Antibody Fv variants against a Burkholderiales LprI domain protein

Target sequence: MRLLSLLLASLTLTASALAAQPSSDAAFYLEASDCTAGFKDRVVQHLKQPPSDKRNQAILKDTEHGFVFIGVAYKKGLRNPEADQMLKAAEGRWSQLAPAQQASRLSRCTLQADHLMADVTSLERFLVRNRAQARVDKLLAKEQRPPAP

Starting Fv, heavy and light variable domains: VH: QVQLVESGGGVVRPGRSLRLSCAASGFTFILYRMNWVRQAPGKGLEWVAYIDYIGGYKYYRDSVKGRFTISRDDSKNTLYLQMNSLRTEDTAVYYCARGPISDGHWFSSGNKLDVWGLGTTVTVSS VL: DIVMTQSPLSLSVTPGEPASISCRSSQSLLDSDGDYLLDWYLQKPGHSPQLLIYLLDLRASGVPDRFSGSGSGTEYTLKISRVEAEDVGVYYCMQGLQIPYTFGQGTKLEIK

Predicted starting complex, target first:
């Protein structure tokens, strides 16, 4: 395990501090951005379906998965405007994937999100679920309103 | 009942310090962003600072940055504002206000202030 | 900083008649979700502010349906369909798009 010893040799925090370093977190921010873009896109696709409890539960699940990535990124220190810029870039990359590639990526993102949900504290999990429910409530309220103003 | 109660206001000379407290009750305090908003005599509302749940991330308006410190003690359900190097233009009623539940910032949630305290008066005069 | 400009600064209304308060922002308050992050507050005489409207047009809990919000771009409006005596106070718009969060200068509503 020599690859870290050169860069972090001056710090005894090498293994336990990987999540705390800004540069070591950059790969996670990129992955979180790509997965969030995918879940956001699938929510948009679900909203094109007629309203139903089944549809709304699928929307909630996708929203929770996006928010656990966002919540963990926030905990690591990612903030706006960088977060919004990364999501915009990720949405661009997402739109370039073929449908089969999108489905494959979402399957991997779902497994990652499930792992993050199990790994966060019970308070953090509650915050993710509560935020997701609030977002879904807002989306469904907009669906019932006429466009603009 | 959801409630916010400010204390710690007073009359001080320029250059002095005050510490404001805001006691929260009736809701799960740790979940919420908390704000200070002030109102100078006969004037409008002015946002001062907020603090998020995670890591105590703190944001300030420019005119108080470096002089004021917002903090929270979640075990006591209490919000604080440490005000150092006070100036006459800091004279105001200071309100504690509950913001939205803390969240990630990739989905913007705004800063709706749905619960307000009664305010505490700070007067800075020579 | 986003500057919020209200008009009129003072309004005198006969009870039962409508009132309209305008708020203009120095830039669009539209967020990445397509929401306008514009809130309205009422400060009754001798009281702390209370939230009336958030996200442009959503009424806060307990706010009567005679209050409504609308707008787009940089122009926003609070309407009271029939003013009542309890509506007296100062109305503030606030943008929640970016730090520092900023209020309009206020509109005082009085009963004639």
């Amino acid at each position: 395990m020599r690859l870290l010893s050169l860069l972090l040799a001056s710090l005894t925090l090498t293994a336990s501090a990987l999540a705390a370093q800004p540069s070591s977190d950059a790969a996670f921010y990129l992955e979180a951005s790509d997965c969030t873009a995918g879940f956001k896109d699938r929510v948009v696709q679900h909203l094109k379906q007629p309203p139903s409890d089944k549809r709304n539960q699928a929307i909630l699940k996708d929203t929770e998965h996006g928010f656990v990535f966002i919540g963990v990124a926030y905990k690591k220190g990612l903030r706006n405007p960088e977060a919004d810029q990364m999501l915009k870039a990720a949405e661009g990359r997402w739109s370039q994937l073929a449908p089969a590639q999108q489905a494959s990526r979402l399957s991997r993102c779902t497994l990652q999100a499930d792992h993050l949900m199990a790994d966060v504290t019970s308070l953090e999990r509650f915050l993710v679920r509560n935020r997701a429910q609030a977002r879904v409530d807002k989306l469904l309220a907009k669906e019932q309103r006429p466009p603009a103003p | 009942q959801v409630q916010l109660v400010e204390s710690g206001g007073g009359v001080v000379r320029p250059g002095r310090s005050l510490r404001l407290s805001c006691a929260a009750s009736g809701f799960t305090f740790i979940l919420y962003r908390m704000n200070w908003v002030r109102q100078a005599p006969g004037k409008g509302l002015e946002w001062v600072a907020y603090i998020d749940y995670i890591g105590g991330y703190k944001y300030y308006r420019d005119s108080v940055k470096g002089r004021f410190t917002i903090s929270r003690d979640d075990s006591k359900n209490t919000l604080y504002l440490q005000m150092n190097s006070l100036r006459t233009e800091d004279t105001a009623v200071y309100y504690c206000a509950r913001g939205p539940i803390s969240d990630g910032h990739w989905f913007s949630s705004g800063n709706k202030l749905d619960v307000w305290g009664l305010g505490t008066t700070v007067t800075v005069s020579s | 900083d986003i500057v919020m400009t209200q008009s009129p600064l003072s309004l005198s209304v006969t009870p039962g008649e409508p009132a309209s308060i305008s708020c203009r922002s120095s830039q669009s308050l539209l967020d990445s979700d397509g929401d306008y992050l514009l809130d309205w507050y009422l400060q009754k005489p001798g009281h702390s502010p209370q939230l009336l409207i958030y996200l442009l047009d959503l009424r806060a809990s307990g706010v009567p349906d005679r209050f409504s919000g609308s707008g787009s771009g940089t122009e926003y409006t609070l309407k009271i369909s029939r003013v009542e005596a309890e509506d007296v106070g100062v109305y503030y718009c606030m943008q929640g798009l970016q730090i520092p969060y900023t209020f309009g200068q206020g509109t005082k509503l009085e009963i004639k």

The target is a lysozyme inhibitor LprI N-terminal domain-containing protein from Burkholderiales. The site is mostly helical, with hydrophobic surface around F67, I70 and Y74, more at F126 and L127, and a loop carrying R79. It also includes a basic stretch made up of R131, R135, K138, K142 and R145. Antibody residues are labelled heavy or light throughout, and unlabelled residues belong to the target. Numbering runs sequentially along each chain.

In the starting design, heavy W106 and heavy F107 of CDR-H3 sit against the surface around I70, while heavy L31 of CDR-H1 covers F126 and L127. Aspartates from both chains pair with the basic stretch. All structures and outcomes here are computational, so each verdict comes from a prediction and not from an assay. Each round modifies the best design so far, called the template, and is compared with it.

Round 1 is Y to Q at position 57 of the heavy chain, in CDR-H2, and predicted binding is about unchanged. The tyrosine rests against R79, whereas the glutamine hydrogen bonds to that arginine and leans on Y74. A polar contact seems able to stand in for the ring, but with no clear gain the starting design remains the template.

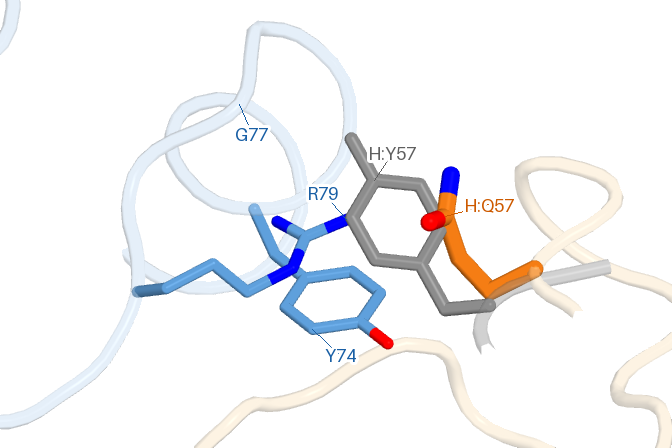
Heavy Y to Q at position 57 beside target Y74 and R79, with the old side chain in gray, the new one in orange and target residues in blue. In every panel, a dashed line is a polar contact in that particular model; the text follows the consensus of the predictions, so the two can differ.

Round 2 combines W to L at heavy position 106 with D to W at light position 35, in CDR-L1, and it underperforms in silico. In the template, heavy W106 spreads across S33, T36, I70, L78 and A83, and light D35 forms salt bridges with K138 and K142. The variant cannot be placed reliably, so its contacts are unknown. Lost hydrophobic surface and lost charge are both plausible causes, and neither mutation is kept.

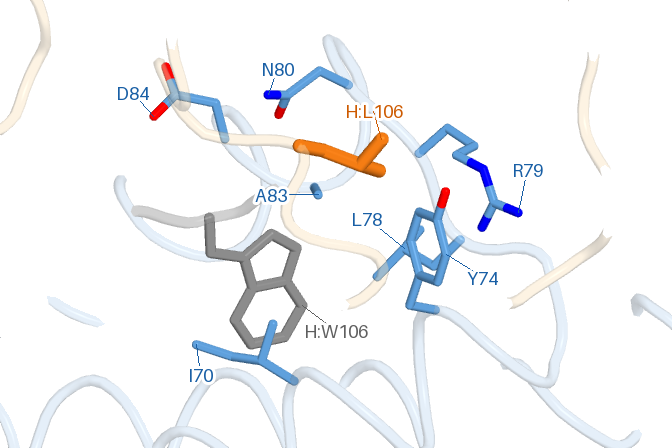
Heavy W to L at position 106, overlaid on the template's pose near target I70, L78 and A83.

Round 3 makes I to W at position 101 and W to K at position 106, both in heavy CDR-H3. The pair is predicted to impair binding and is dropped. Heavy I101 only grazes L127 and N130 in the template, and the variant has no dependable binding pose. A charged lysine looks ill suited to the largely nonpolar surroundings of heavy W106, although the extra bulk at heavy position 101 could also be responsible.

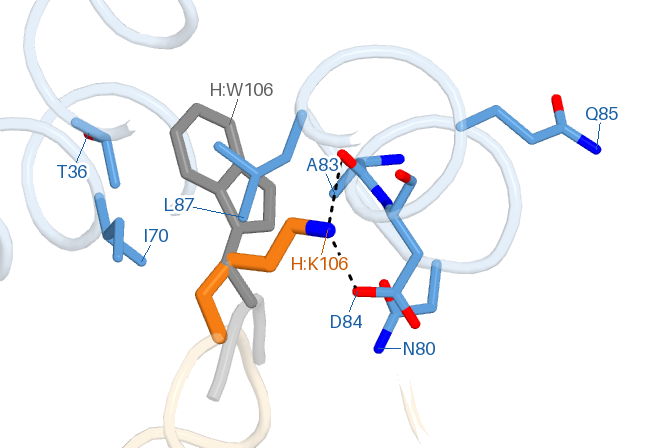
Heavy W to K at position 106, with target T36, I70, A83 and L87.

In round 4, Y to H at position 59 of heavy CDR-H2 underperforms the template in silico and is not kept. The tyrosine has only marginal contact with R79, yet with histidine there the placement of the antibody becomes uncertain. The contacts do not explain this result.

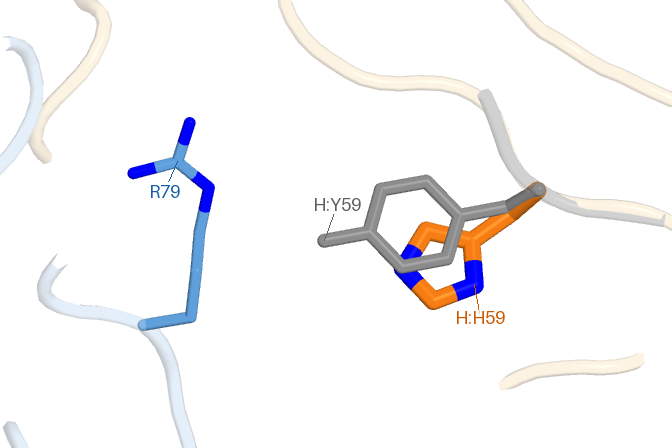
Heavy Y to H at position 59, overlaid on the template's pose beside target R79.

Round 5, F to L at heavy position 107, comes out about level in silico. The leucine touches F67 and I70 as the phenylalanine does, and its backbone adds a hydrogen bond to R131. This suggests that an aliphatic side chain can cover the patch about as well as an aromatic ring. The template keeps its phenylalanine.

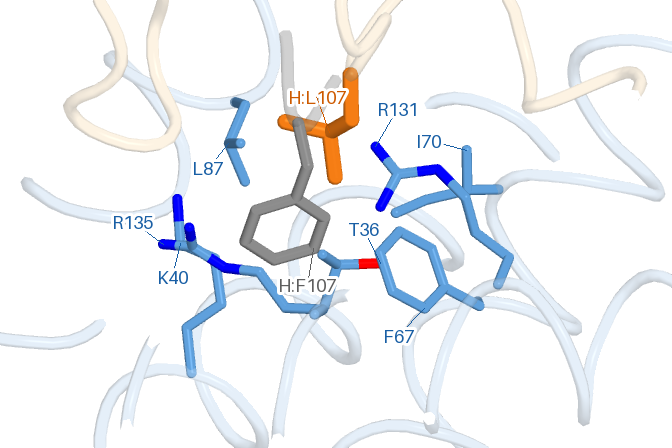
Heavy F to L at position 107 among target F67, I70 and R131.

Round 6 tests W to F at heavy position 106 alone, and it is predicted to impair binding. No trustworthy pose emerges for the variant. Phenylalanine is still aromatic but is shorter than tryptophan, and may be unable to span the surface from S33 and T36 to I70 and A83. Because this mutation is isolated, it shows that the starting design is sensitive to this position. The tryptophan stays.

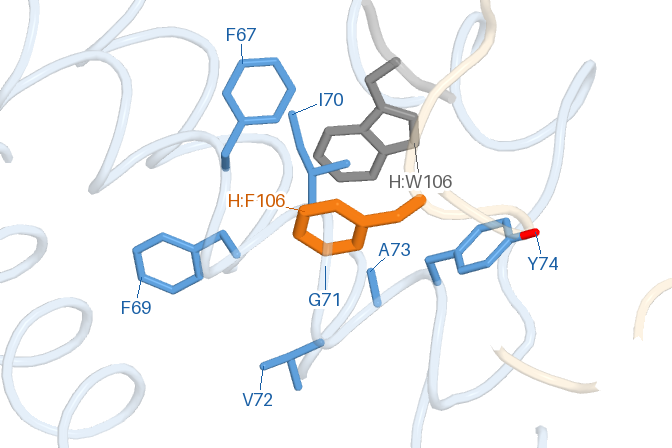
Heavy W to F at position 106, overlaid on the template's pose near target F67, I70 and Y74.

Round 7 pairs S to R at position 102 with D to A at position 103 in heavy CDR-H3, and the variant underperforms in silico. In the template, heavy S102 just brushes L127, while heavy D103 forms a salt bridge with R131. The mutations remove that acid and put a positive charge next door, which could repel the target's arginine. That remains a guess, since the new pose is unreliable and the effects cannot be separated. Both are discarded.

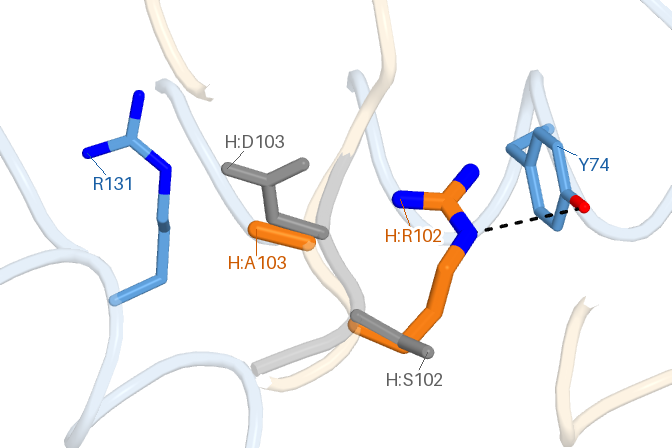
Heavy S to R at position 102 and D to A at position 103, with target Y74 and R131.

Round 8 is F to Y at heavy position 107, which makes no clear difference to predicted binding. The ring stays on F67 and I70 and also reaches K40 and L87, with a hydrogen bond to K40 and another from its backbone to R131. More contacts do not necessarily help, perhaps because a polar group must give up its bonds to water to make them. The template is unchanged.

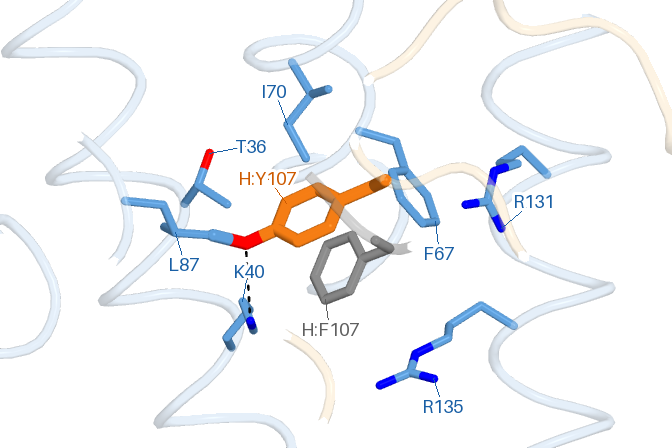
Heavy F to Y at position 107 among target K40, F67, I70 and L87.

Round 9, S to D at position 109 of heavy CDR-H3, is predicted to improve binding by a large margin. The serine only skims R131, and the aspartate has no consistent partner on the target. The antibody does shift, however, bringing heavy T28 onto F126, heavy L31 onto N130 and heavy I54 onto R131. Meanwhile heavy D103 loses its salt bridge to R131 and heavy F107 leaves I70. Extra negative charge may suit this basic surface, or may reshape the loop, but no direct contact of the aspartate accounts for the gain. This variant becomes the template.

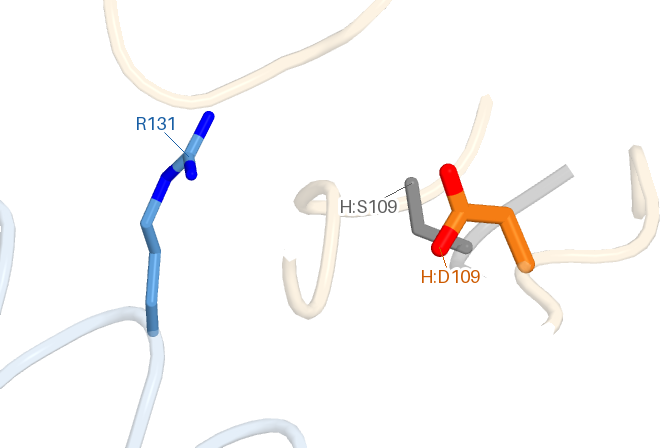
Heavy S to D at position 109, shown with target R131.

In round 10, I to Y at heavy position 101 underperforms in silico. In the current template the isoleucine lies against R131 and A134, and the tyrosine retains only A134. The pose moves too, so that heavy I54 leaves R131, heavy D103 returns to it and heavy F107 regains I70. The larger ring may be nudging the antibody out of its better arrangement, and the mutation is not carried forward.

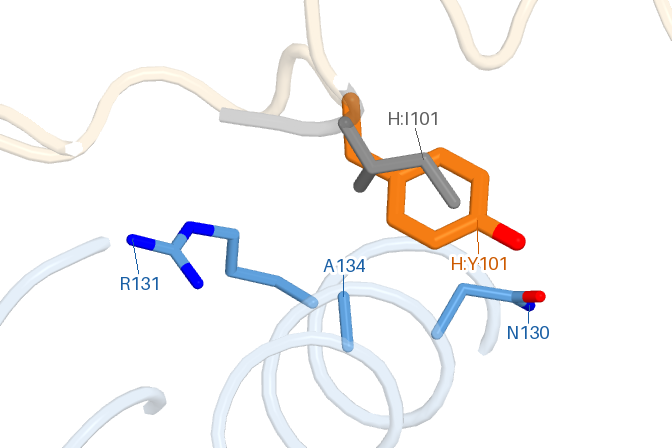
Heavy I to Y at position 101 beside target N130, R131 and A134.

Round 11 is D to E at light position 35, and it is predicted to impair binding severely. The aspartate now forms salt bridges with K138, K142 and R145, whereas the glutamate holds only K142. Heavy I101 also loses touch with A134. Since the charge is the same, geometry is the likely cause: an extra methylene can move a carboxylate off the spot where several basic side chains share it. The aspartate stays.

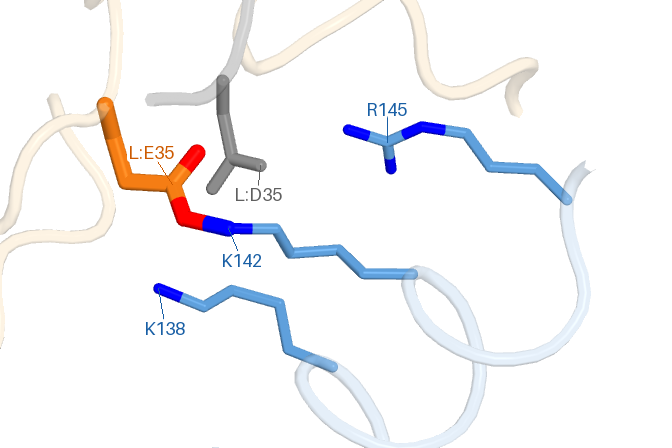
Light D to E at position 35, with target K138, K142 and R145.

Round 12 makes L to Y at heavy position 31 and greatly underperforms in silico. The leucine nestles against F126, L127 and N130, while the tyrosine meets only L127. As the pose shifts, heavy T28 comes off F126 and heavy D103 picks up R131. A branched aliphatic side chain appears to fit this helix surface better than a long, flat ring, and the template keeps it.

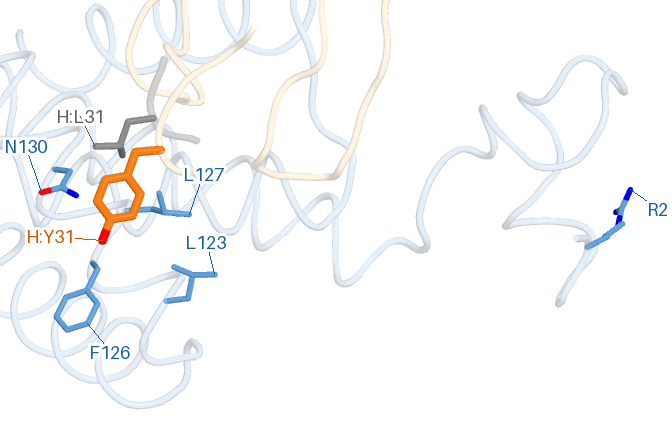
Heavy L to Y at position 31 near target F126, L127 and N130.

Round 13 combines Y to A at position 53 of heavy CDR-H2 with S to G at position 108 of heavy CDR-H3. Together they are predicted to impair binding sharply. Heavy Y53 lies along R131 and hydrogen bonds to it, heavy S108 is at the edge of contact with K138, and neither replacement engages the target consistently. The antibody resettles with heavy D52 on Y74 and heavy I54 on L127, giving up the contacts with F126, N130 and R131 gained in round 9. The lost hydrogen bond may matter, but glycine could also loosen CDR-H3. Neither mutation is kept.

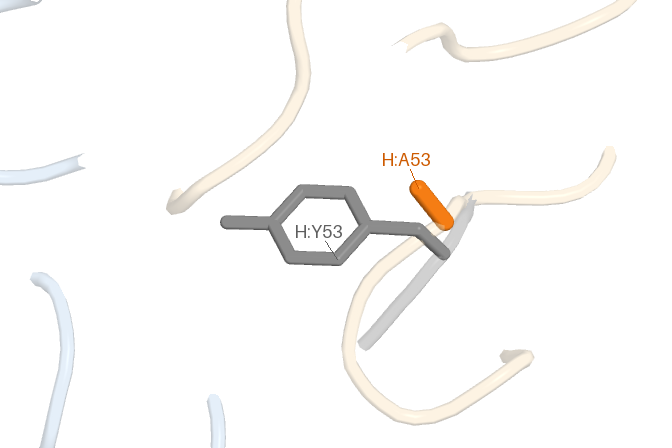
Heavy Y to A at position 53, with the template antibody overlaid on the variant's pose.

Round 14, Y to E at heavy position 57, outperforms the template in silico. The tyrosine here contacts Y74 and R79 and hydrogen bonds to the arginine. The glutamate stays against Y74, hydrogen bonds to it and forms a salt bridge with R79. In the adjusted pose heavy D103 reaches F67, and heavy I54 leaves R131. Glutamine made no difference in round 1, which points to the charge as the useful feature, though that comparison used an earlier template. Heavy E57 is carried forward alongside heavy D109.

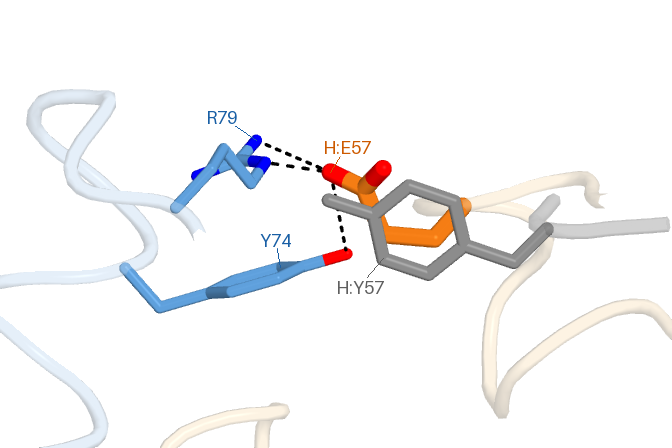
Heavy Y to E at position 57, with target Y74 and R79.

Round 15 brings Y to S at heavy position 53 together with K to E at position 112 of heavy CDR-H3, and is predicted to improve binding. The serine gives up the ring's contacts with L127 and R131 but still hydrogen bonds to R131, which the alanine side chain of round 13 cannot do. Heavy K112 has no stable partner, whereas heavy E112 forms a salt bridge with K138.

The pose shifts again, with heavy I30 meeting L127 and heavy I54 meeting Y74 and R131. Heavy L31 leaves F126, and the hydrogen bonds from heavy E57 to Y74 and from heavy W106 to the A83 backbone disappear. Reversing a positive charge near the basic stretch makes chemical sense, but neither mutation is tested alone, so the gain belongs to the pair. Both enter the template.

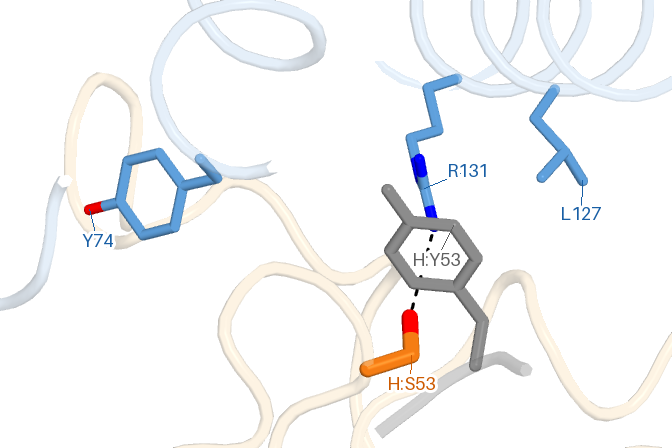
Heavy Y to S at position 53 near target Y74, L127 and R131.

Round 16 makes T to I at position 28 of heavy CDR-H1 and W to M at heavy position 106, and predicted binding holds about steady. Heavy I28 turns a glancing contact with F126 into a fuller one. Heavy M106 keeps T36, I70 and the backbone hydrogen bond to K40, trading S33 and L87 for side chain contact with F39, K40, G66 and F67. Elsewhere, heavy H105 gains a hydrogen bond to D84, and heavy D109 loses its backbone bond to K138. Long, flexible methionine may adapt where phenylalanine does not, but the template differs from round 6, and heavy I28 could be masking a cost. The pair is not adopted.

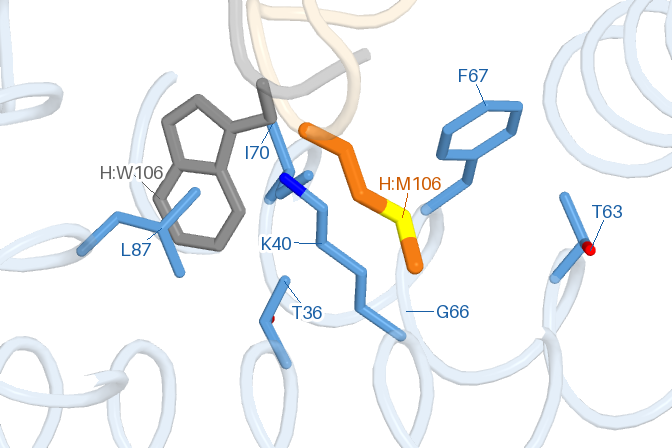
Heavy W to M at position 106 among target T36, K40, F67 and I70.

In round 17, I to A at heavy position 101 underperforms in silico and is set aside. The isoleucine rests on R131 and A134, while the alanine scarcely reaches A134. Heavy E57 also loses contact with N80, and the backbone hydrogen bonds from heavy G55 to R79 and from heavy G104 to Y74 go. Read with round 10, this suggests a space suited to a medium-sized side chain.

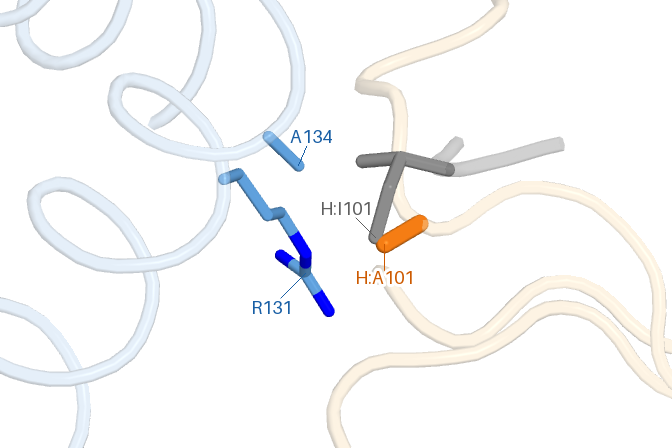
Heavy I to A at position 101 beside target R131 and A134.

The best design overall is the round 15 variant, which far outperforms the start in silico. Its mutations are all in the heavy chain: Y to S at position 53, Y to E at position 57, S to D at position 109 and K to E at position 112.

Final Fv: VH: QVQLVESGGGVVRPGRSLRLSCAASGFTFILYRMNWVRQAPGKGLEWVAYIDSIGGEKYYRDSVKGRFTISRDDSKNTLYLQMNSLRTEDTAVYYCARGPISDGHWFSDGNELDVWGLGTTVTVSS VL: DIVMTQSPLSLSVTPGEPASISCRSSQSLLDSDGDYLLDWYLQKPGHSPQLLIYLLDLRASGVPDRFSGSGSGTEYTLKISRVEAEDVGVYYCMQGLQIPYTFGQGTKLEIK

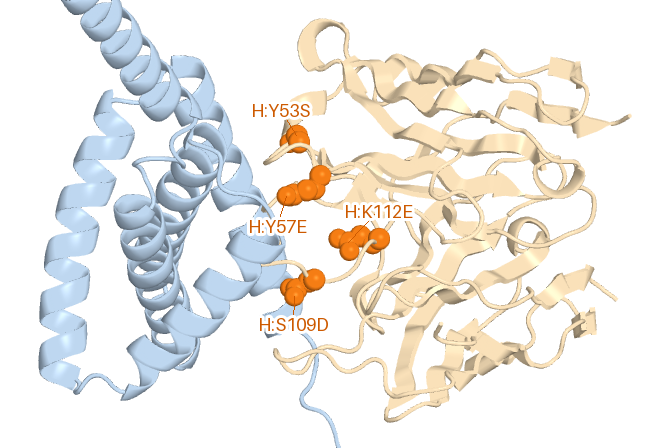
The whole final complex, with the target in pale blue, the antibody in pale orange and side chains that differ from the start as orange spheres.

Against this target, the predictions favor well-placed acids along the basic stretch. In the final model, heavy D109 pairs with R135, heavy E112 with K138, light D35 with K142 and R145, and light D57 with R145. Length matters as well as charge, since aspartate is strongly preferred over glutamate at light position 35. Glutamate is favored at heavy position 57, where it ends up lying against R79 and hydrogen bonding to N80. At heavy position 53, a small side chain that can hydrogen bond to R131 appears sufficient.

For the hydrophobic part of the site, the predictions favor leucine at heavy position 31 against L127 and N130, isoleucine at heavy position 101 against R131 and A134, and tryptophan at heavy position 106 against T36, I70 and L87, with methionine a possible alternative there. Heavy position 107 is more tolerant, taking phenylalanine, leucine or tyrosine against F67 and I70 in the starting design. The changes they argue against are tyrosine at heavy position 31, histidine at heavy position 59, a much larger or smaller residue at heavy position 101 and phenylalanine at heavy position 106. With less certainty, because those mutations come in pairs, they also disfavor leucine or lysine at heavy position 106 and the removal of acids facing the target's arginines and lysines.